Side-chain swaps in a minibinder against a bacterial Ogr/Delta-type zinc finger protein

The target, a zinc finger Ogr/Delta-type domain-containing protein: MTKEESANCPHCGEQMLKWQPPPQNTWSEPFQYVCFNDDCSYYVEGWDYMEKTRKSKTSYRCRLNPRNNICDPIPVWTKHDLKDGIIE

The starting minibinder, 91 residues long: SLSRKERLYLLIRREFLRIAKRYNLPESEVKKLLRNFRDQLKYVDDDDDIHLKALASFFKEDVHQILIRYGIDPREARRELERAIRDFFSQ

Folding the sequences together gives this model.
Amino acid sequence: MTKEESANCPHCGEQMLKWQPPPQNTWSEPFQYVCFNDDCSYYVEGWDYMEKTRKSKTSYRCRLNPRNNICDPIPVWTKHDLKDGIIE
Amino acid sequence: SLSRKERLYLLIRREFLRIAKRYNLPESEVKKLLRNFRDQLKYVDDDDDIHLKALASFFKEDVHQILIRYGIDPREARRELERAIRDFFSQ
Repeated sequence: MTKEESANCPHCGEQMLKWQPPPQNTWSEPFQYVCFNDDCSYYVEGWDYMEKTRKSKTSYRCRLNPRNNICDPIPVWTKHDLKDGIIE
Repeated sequence: SLSRKERLYLLIRREFLRIAKRYNLPESEVKKLLRNFRDQLKYVDDDDDIHLKALASFFKEDVHQILIRYGIDPREARRELERAIRDFFSQ
């Protein structure tokens, strides 16, 4: 399996996109992978969960670090957030 | 012994208090963010790392926004919080 093939979202199985972090992030890698599937269960359930817990109309997407293949949440306020960082 | 949520809260509190002291952030702002985070944790099961991670990630964004509001470059604080959160969930 190549590094490109291991970039499927662990929550929905769809291919994640290469994403360039904005300059305020401190990750050393030149890019991350982010799941932009609007039907991803992680993202869809996140909206309800964040309203329940933080009283905010927000969610999160899966962000996978290619160095260790660990998926962690990356906050979003709209479904359009982060898309300006997509590479390719 | 302390629960996983209590340990996360204490870690976040320790790191944020250190950041707040470094930048002389107003005590009222510090207390408000920490109280809100503690209240949010009440809704999350102790073993629910998916949502514990999400709340911690949003706390990092809350700190970022406070620092910006006070004219402070948030990068060092973000790095410190990211490392602490990552280490906590890696055991």

The site combined a helical stretch of the target, bearing Y42, Y49, M50, T53 and R54, with strands carrying Y60, D72, P73 and P75, and loops holding W77 and P23 to W27. The binder laid helix 3 across the helical stretch and the strands. Its helix 2 met target Y49, T53 and R54, while helix 4 reached the loop around target Q24. All structures and binding outcomes here were computed, and none was checked by experiment.

Trial 1. R75A and E82Y, both in binder helix 4, were together predicted to diminish binding relative to the starting design. R75 had rested against target Q24, and alanine gave that up. E82 had only grazed target T26 and W27, and tyrosine found no lasting partner. Farther away, binder S57 gained a hydrogen bond to the backbone of target P73, but binder H51 lost its bond to target Y60, and some packing on target Y49 and T53 disappeared. Neither swap was kept.

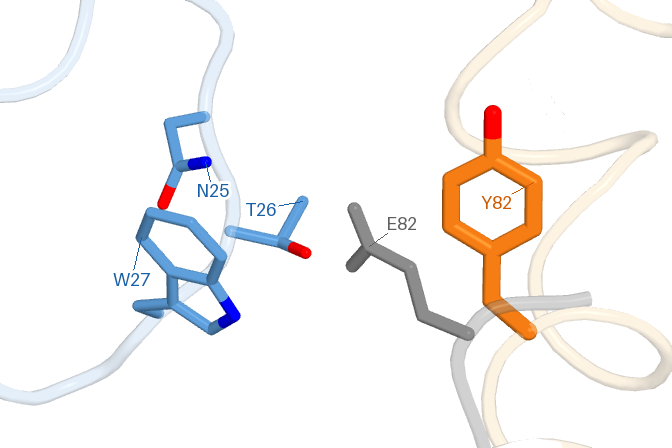
E82Y near target N25, T26 and W27, with the old side chain in gray, the new one in orange and target residues in blue. Throughout, dashed lines are the polar contacts of just the one model drawn; a bond that most other predictions lack is treated as absent in the text.

Trial 2. Pairing Q40S in helix 2 with L55Y in helix 3 was predicted to diminish binding sharply. Q40 had lain against target T53 and R54, and L55 against R54 as well. The variant could not be placed reliably on the target and was dropped. Serine may have been too short, or tyrosine too bulky.

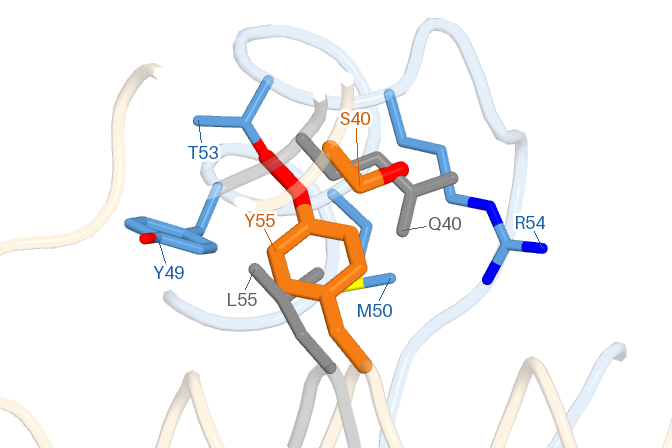
L55Y and Q40S beside target Y49, M50, T53 and R54.

Trial 3. On its own, F59D in helix 3 greatly diminished predicted binding. F59 had only brushed target R54, so its interface contacts hardly explain why no dependable complex emerged. The ring may have supported the binder's own fold, or sat somewhere too sheltered for a charge. Phenylalanine stayed.

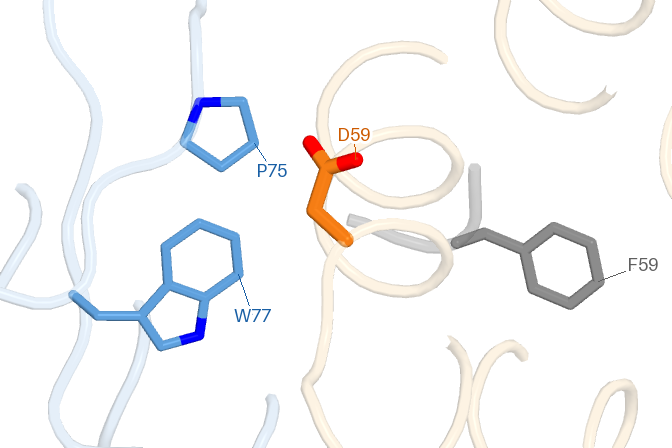
F59D, overlaid on the earlier design's pose, with target P75 and W77.

Trial 4. With H51L in helix 3 and R75T in helix 4, binding was predicted to diminish steeply. H51 had packed against target Y49 and hydrogen-bonded to target Y60, a bond that a leucine side chain cannot make, while R75 had touched target Q24. The variant's position on the target was uncertain, so neither swap could be singled out, and both were discarded.

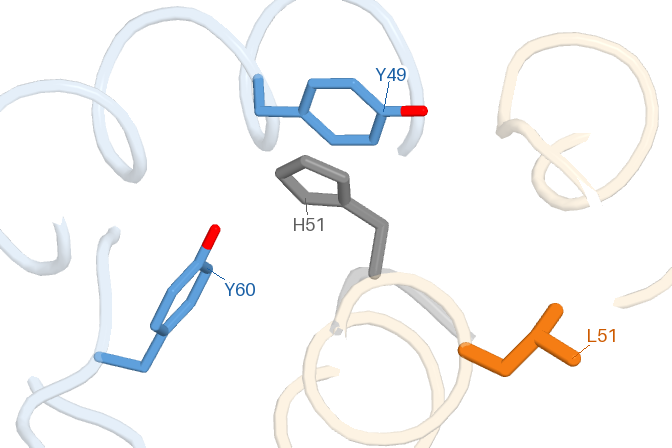
H51L, superposed on the earlier design's pose, with target Y49 and Y60.

Trial 5. A54L in helix 3 and E82K in helix 4 were predicted to diminish binding severely, and were not retained. The methyl group of A54 had nestled against target Y60 and P73, where leucine probably lacked room. The charge reversal near target T26 and W27 may also have mattered, but there was no trustworthy bound arrangement to inspect.

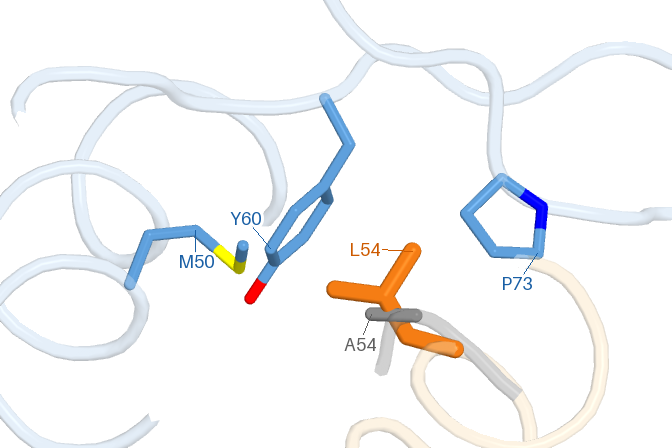
A54L among target M50, Y60 and P73.

Trial 6. Y43Q in helix 2 and I50E in helix 3 were predicted to boost binding. Y43 had leaned on target T53, with its own backbone hydrogen-bonded to target Y49. Glutamine kept the packing and bonded to the backbone of T53 instead. Glutamate lay against target Y42 as isoleucine had. The new hydrogen bond is a plausible source of the gain, although the swaps were not separated. Both were carried into the best design so far.

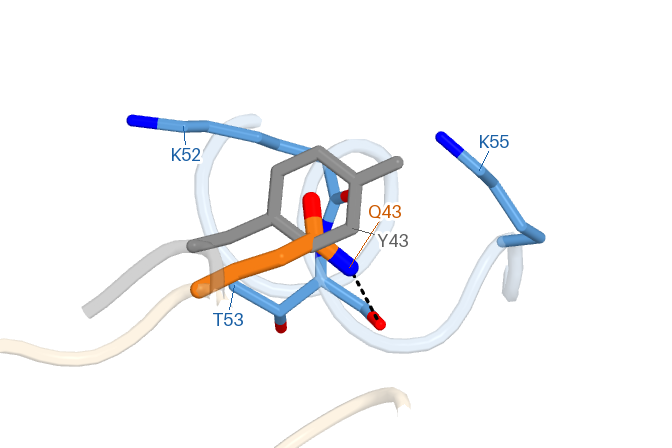
Y43Q next to target K52, T53 and K55.

Trial 7. The reversal Q43Y, made alongside R79N in helix 4, diminished predicted binding compared with the trial 6 design. Tyrosine still touched target T53 but lacked the bond to its backbone, which fits the idea that glutamine's amide was useful there. Asparagine preserved the contact R79 had made with target T26, yet binder H64 and R78 stopped packing against target Q24, so that flank may have shared the cost. Q43 and R79 remained.

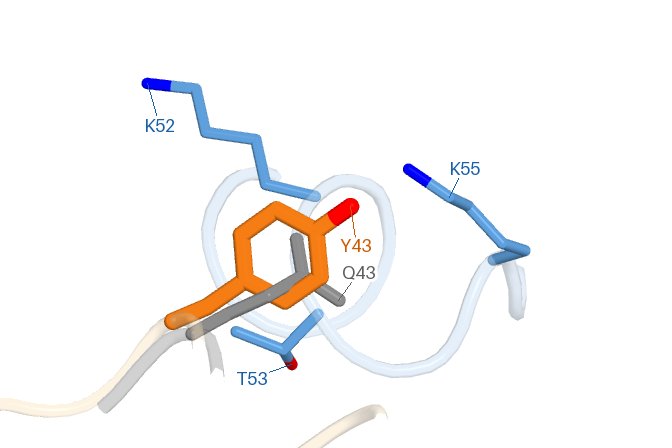
Q43Y with target K52, T53 and K55.

Trial 8. Two helix 3 swaps, A54F and F58L, were predicted to diminish binding by a wide margin. Binder F58 had filled a pocket lined by target M50, R54, T58, S59, P75 and W77, whereas leucine reached only target M50 and P73. The new ring at binder position 54 added target Y42 and Y49 to alanine's partners, Y60 and P73, but the binder now sat differently. Moving the bulk one helical turn probably spoiled the fit, and the pair was set aside.

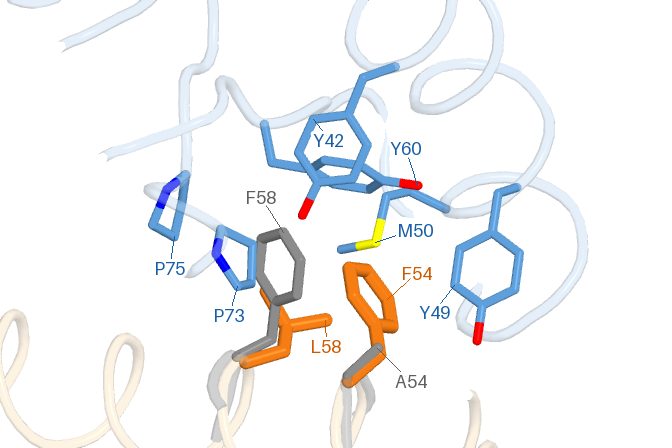
F58L and A54F, with the old binder laid onto the new pose, amid target Y42, Y49, M50, Y60, P73 and P75.

Trial 9. The single swap E61D in helix 3 was predicted to diminish binding strongly. Glutamate had stretched along target P75 and W77, which aspartate scarcely reached. Binder F58 also lost touch with target W77, and binder R78 its packing on target Q24. Since the charge was unchanged, the missing methylene seems to have been what mattered. E61 was kept.

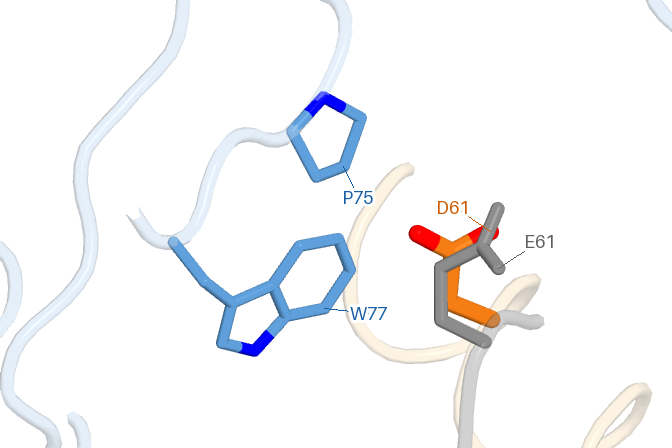
E61D beside target P75 and W77.

Trial 10. Combining D48E, in the loop before helix 3, with L55H boosted predicted binding. Leucine had packed against target M50 and R54, while histidine lay against target Y49 and T53 and hydrogen-bonded to both, as suits a polar ring beside hydroxyl-bearing residues. Binder E50 gained a bond to target Y42, though binder H51 lost its bond to target Y60 and binder Q40 left target T53. Binder position 48 went from skimming target Y49 to having no stable contact, making histidine the likelier, though unproven, contributor. This became the best design so far.

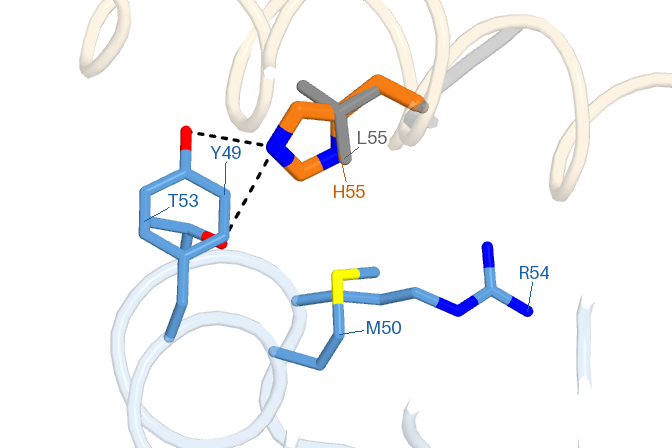
L55H among target Y49, M50, T53 and R54.

Trial 11. Against that design, Q43N and F58M were predicted to diminish binding greatly. The shorter asparagine lost glutamine's hold on target T53. Methionine retained target M50, R54 and P75 but missed T58, S59 and W77, suggesting that a flexible chain could not fill the pocket as the ring had. Binder H55 lost its bond to target T53 and picked up packing on target R54. New hydrogen bonds from binder Q40 to target R54 and from binder K53 to the backbone of target C71 evidently did not compensate, and both swaps were dropped.

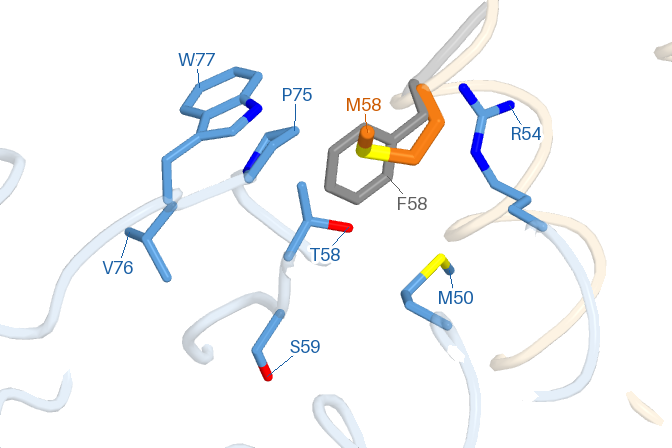
F58M surrounded by target M50, R54, T58, S59, P75, V76 and W77.

Trial 12. Predicted binding diminished drastically with Q43R in helix 2 and K53E in helix 3. Binder K53 had formed a salt bridge with target D72 and packed against D72 and P73, so glutamate would be expected to turn attraction into repulsion. Arginine may also have forfeited glutamine's bond to the backbone of target T53. No credible complex was obtained to check either idea, and neither swap went forward.

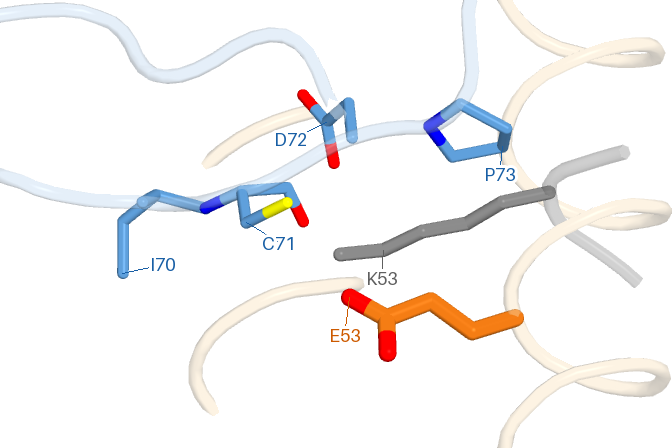
K53E near target I70, C71, D72 and P73.

Trial 13. R75Q in helix 4 left predicted binding essentially unchanged. Glutamine rested on target Q24 as arginine had, so the positive charge appeared dispensable. Binder E82 lost a hydrogen bond it had by then formed with target W27, at no evident cost. The best design so far retained R75.

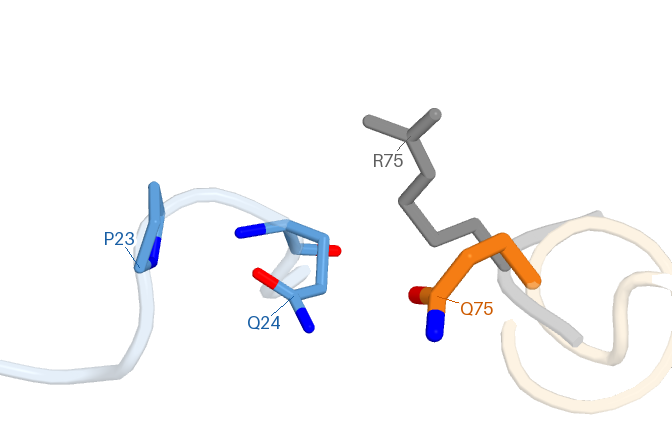
R75Q beside target P23 and Q24.

Trial 14. E50H and D62A, toward opposite ends of helix 3, were predicted to diminish binding heavily. Histidine touched target Y42 without reproducing glutamate's hydrogen bond, and alanine removed the salt bridge from binder D62 to target R54. Either loss could have contributed, and both acids were left in place.

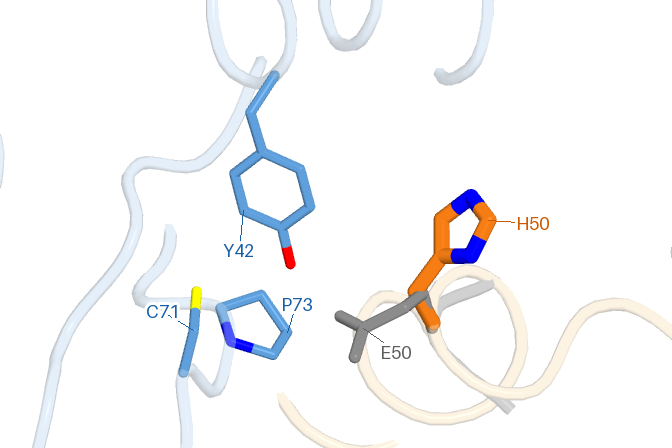
E50H with target Y42, C71 and P73.

Trial 15. The charge reversal E61K in helix 3 sharply diminished predicted binding and was rejected. Glutamate had lain against target P75 and W77, but the lysine variant had no convincing placement. Taken with the aspartate result, this suggests that the position needed both glutamate's reach and its negative charge, although no salt bridge to the target explained a charge preference.

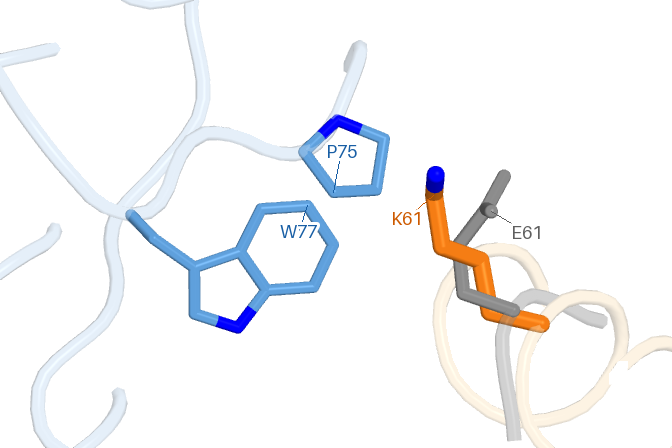
E61K next to target P75 and W77.

Trial 16. Q40E in helix 2 was predicted to boost binding. Glutamine had packed against target R54, and glutamate, nearly identical in shape, kept that contact while adding a salt bridge. Because the swap came alone, the gain can be assigned to it, most likely through that charge pairing. It was kept, leaving target R54 engaged by both E40 and D62 of the binder.

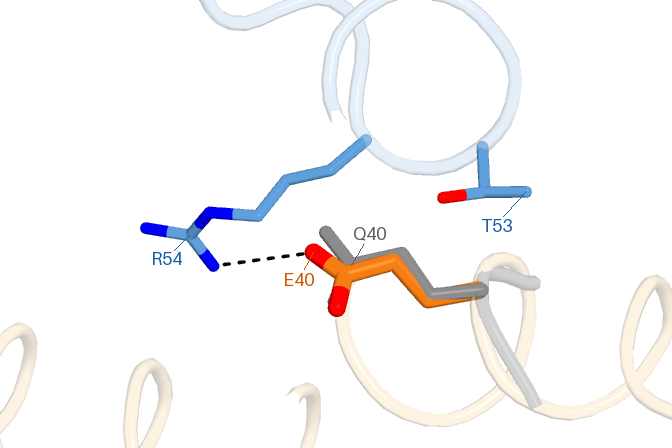
Q40E beside target T53 and R54.

The best design overall came from trial 16: SLSRKERLYLLIRREFLRIAKRYNLPESEVKKLLRNFRDELKQVDDDEDEHLKAHASFFKEDVHQILIRYGIDPREARRELERAIRDFFSQ

It carried Q40E, Y43Q, D48E, I50E and L55H, which together were predicted to boost binding greatly over the start, with a confidently modelled interface.

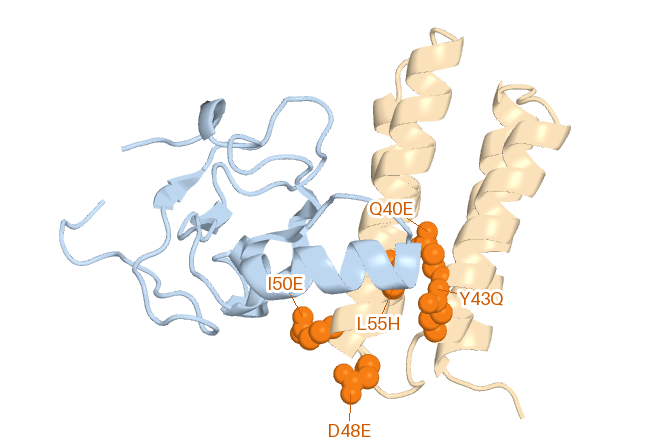
The whole final complex, with the target in pale blue, the binder in pale orange and the side chains that differ from the start as orange spheres.

For this target, the predictions favored a closely fitted helix 3. That meant an aromatic ring at binder position 58 for the pocket around target M50, P75 and W77, a small residue at 54 against target Y60 and P73, and glutamate at 61 along target P75 and W77. Around this core they favored complementary charges, with acids at binder 40 and 62 for target R54 and lysine at binder 53 for target D72. Hydrogen-bonding side chains suited the target's helical stretch: glutamine at binder 43 for the backbone of target T53, glutamate at binder 50 for target Y42, and histidine at binder 55 for target Y49 and T53, with binder H51 packed alongside. Many of these preferences rest on paired swaps, and those for binder E40 and E61 are the most directly supported.

On the helix 4 flank, binder position 75 accepted arginine or glutamine. The predictions argued directly against shortening binder E61, reversing its charge, or replacing binder F59 with aspartate despite its slight contact. Less directly, they argued against bulk at binder 54, a non-aromatic chain at 58, and breaking the salt bridges to target R54 and D72.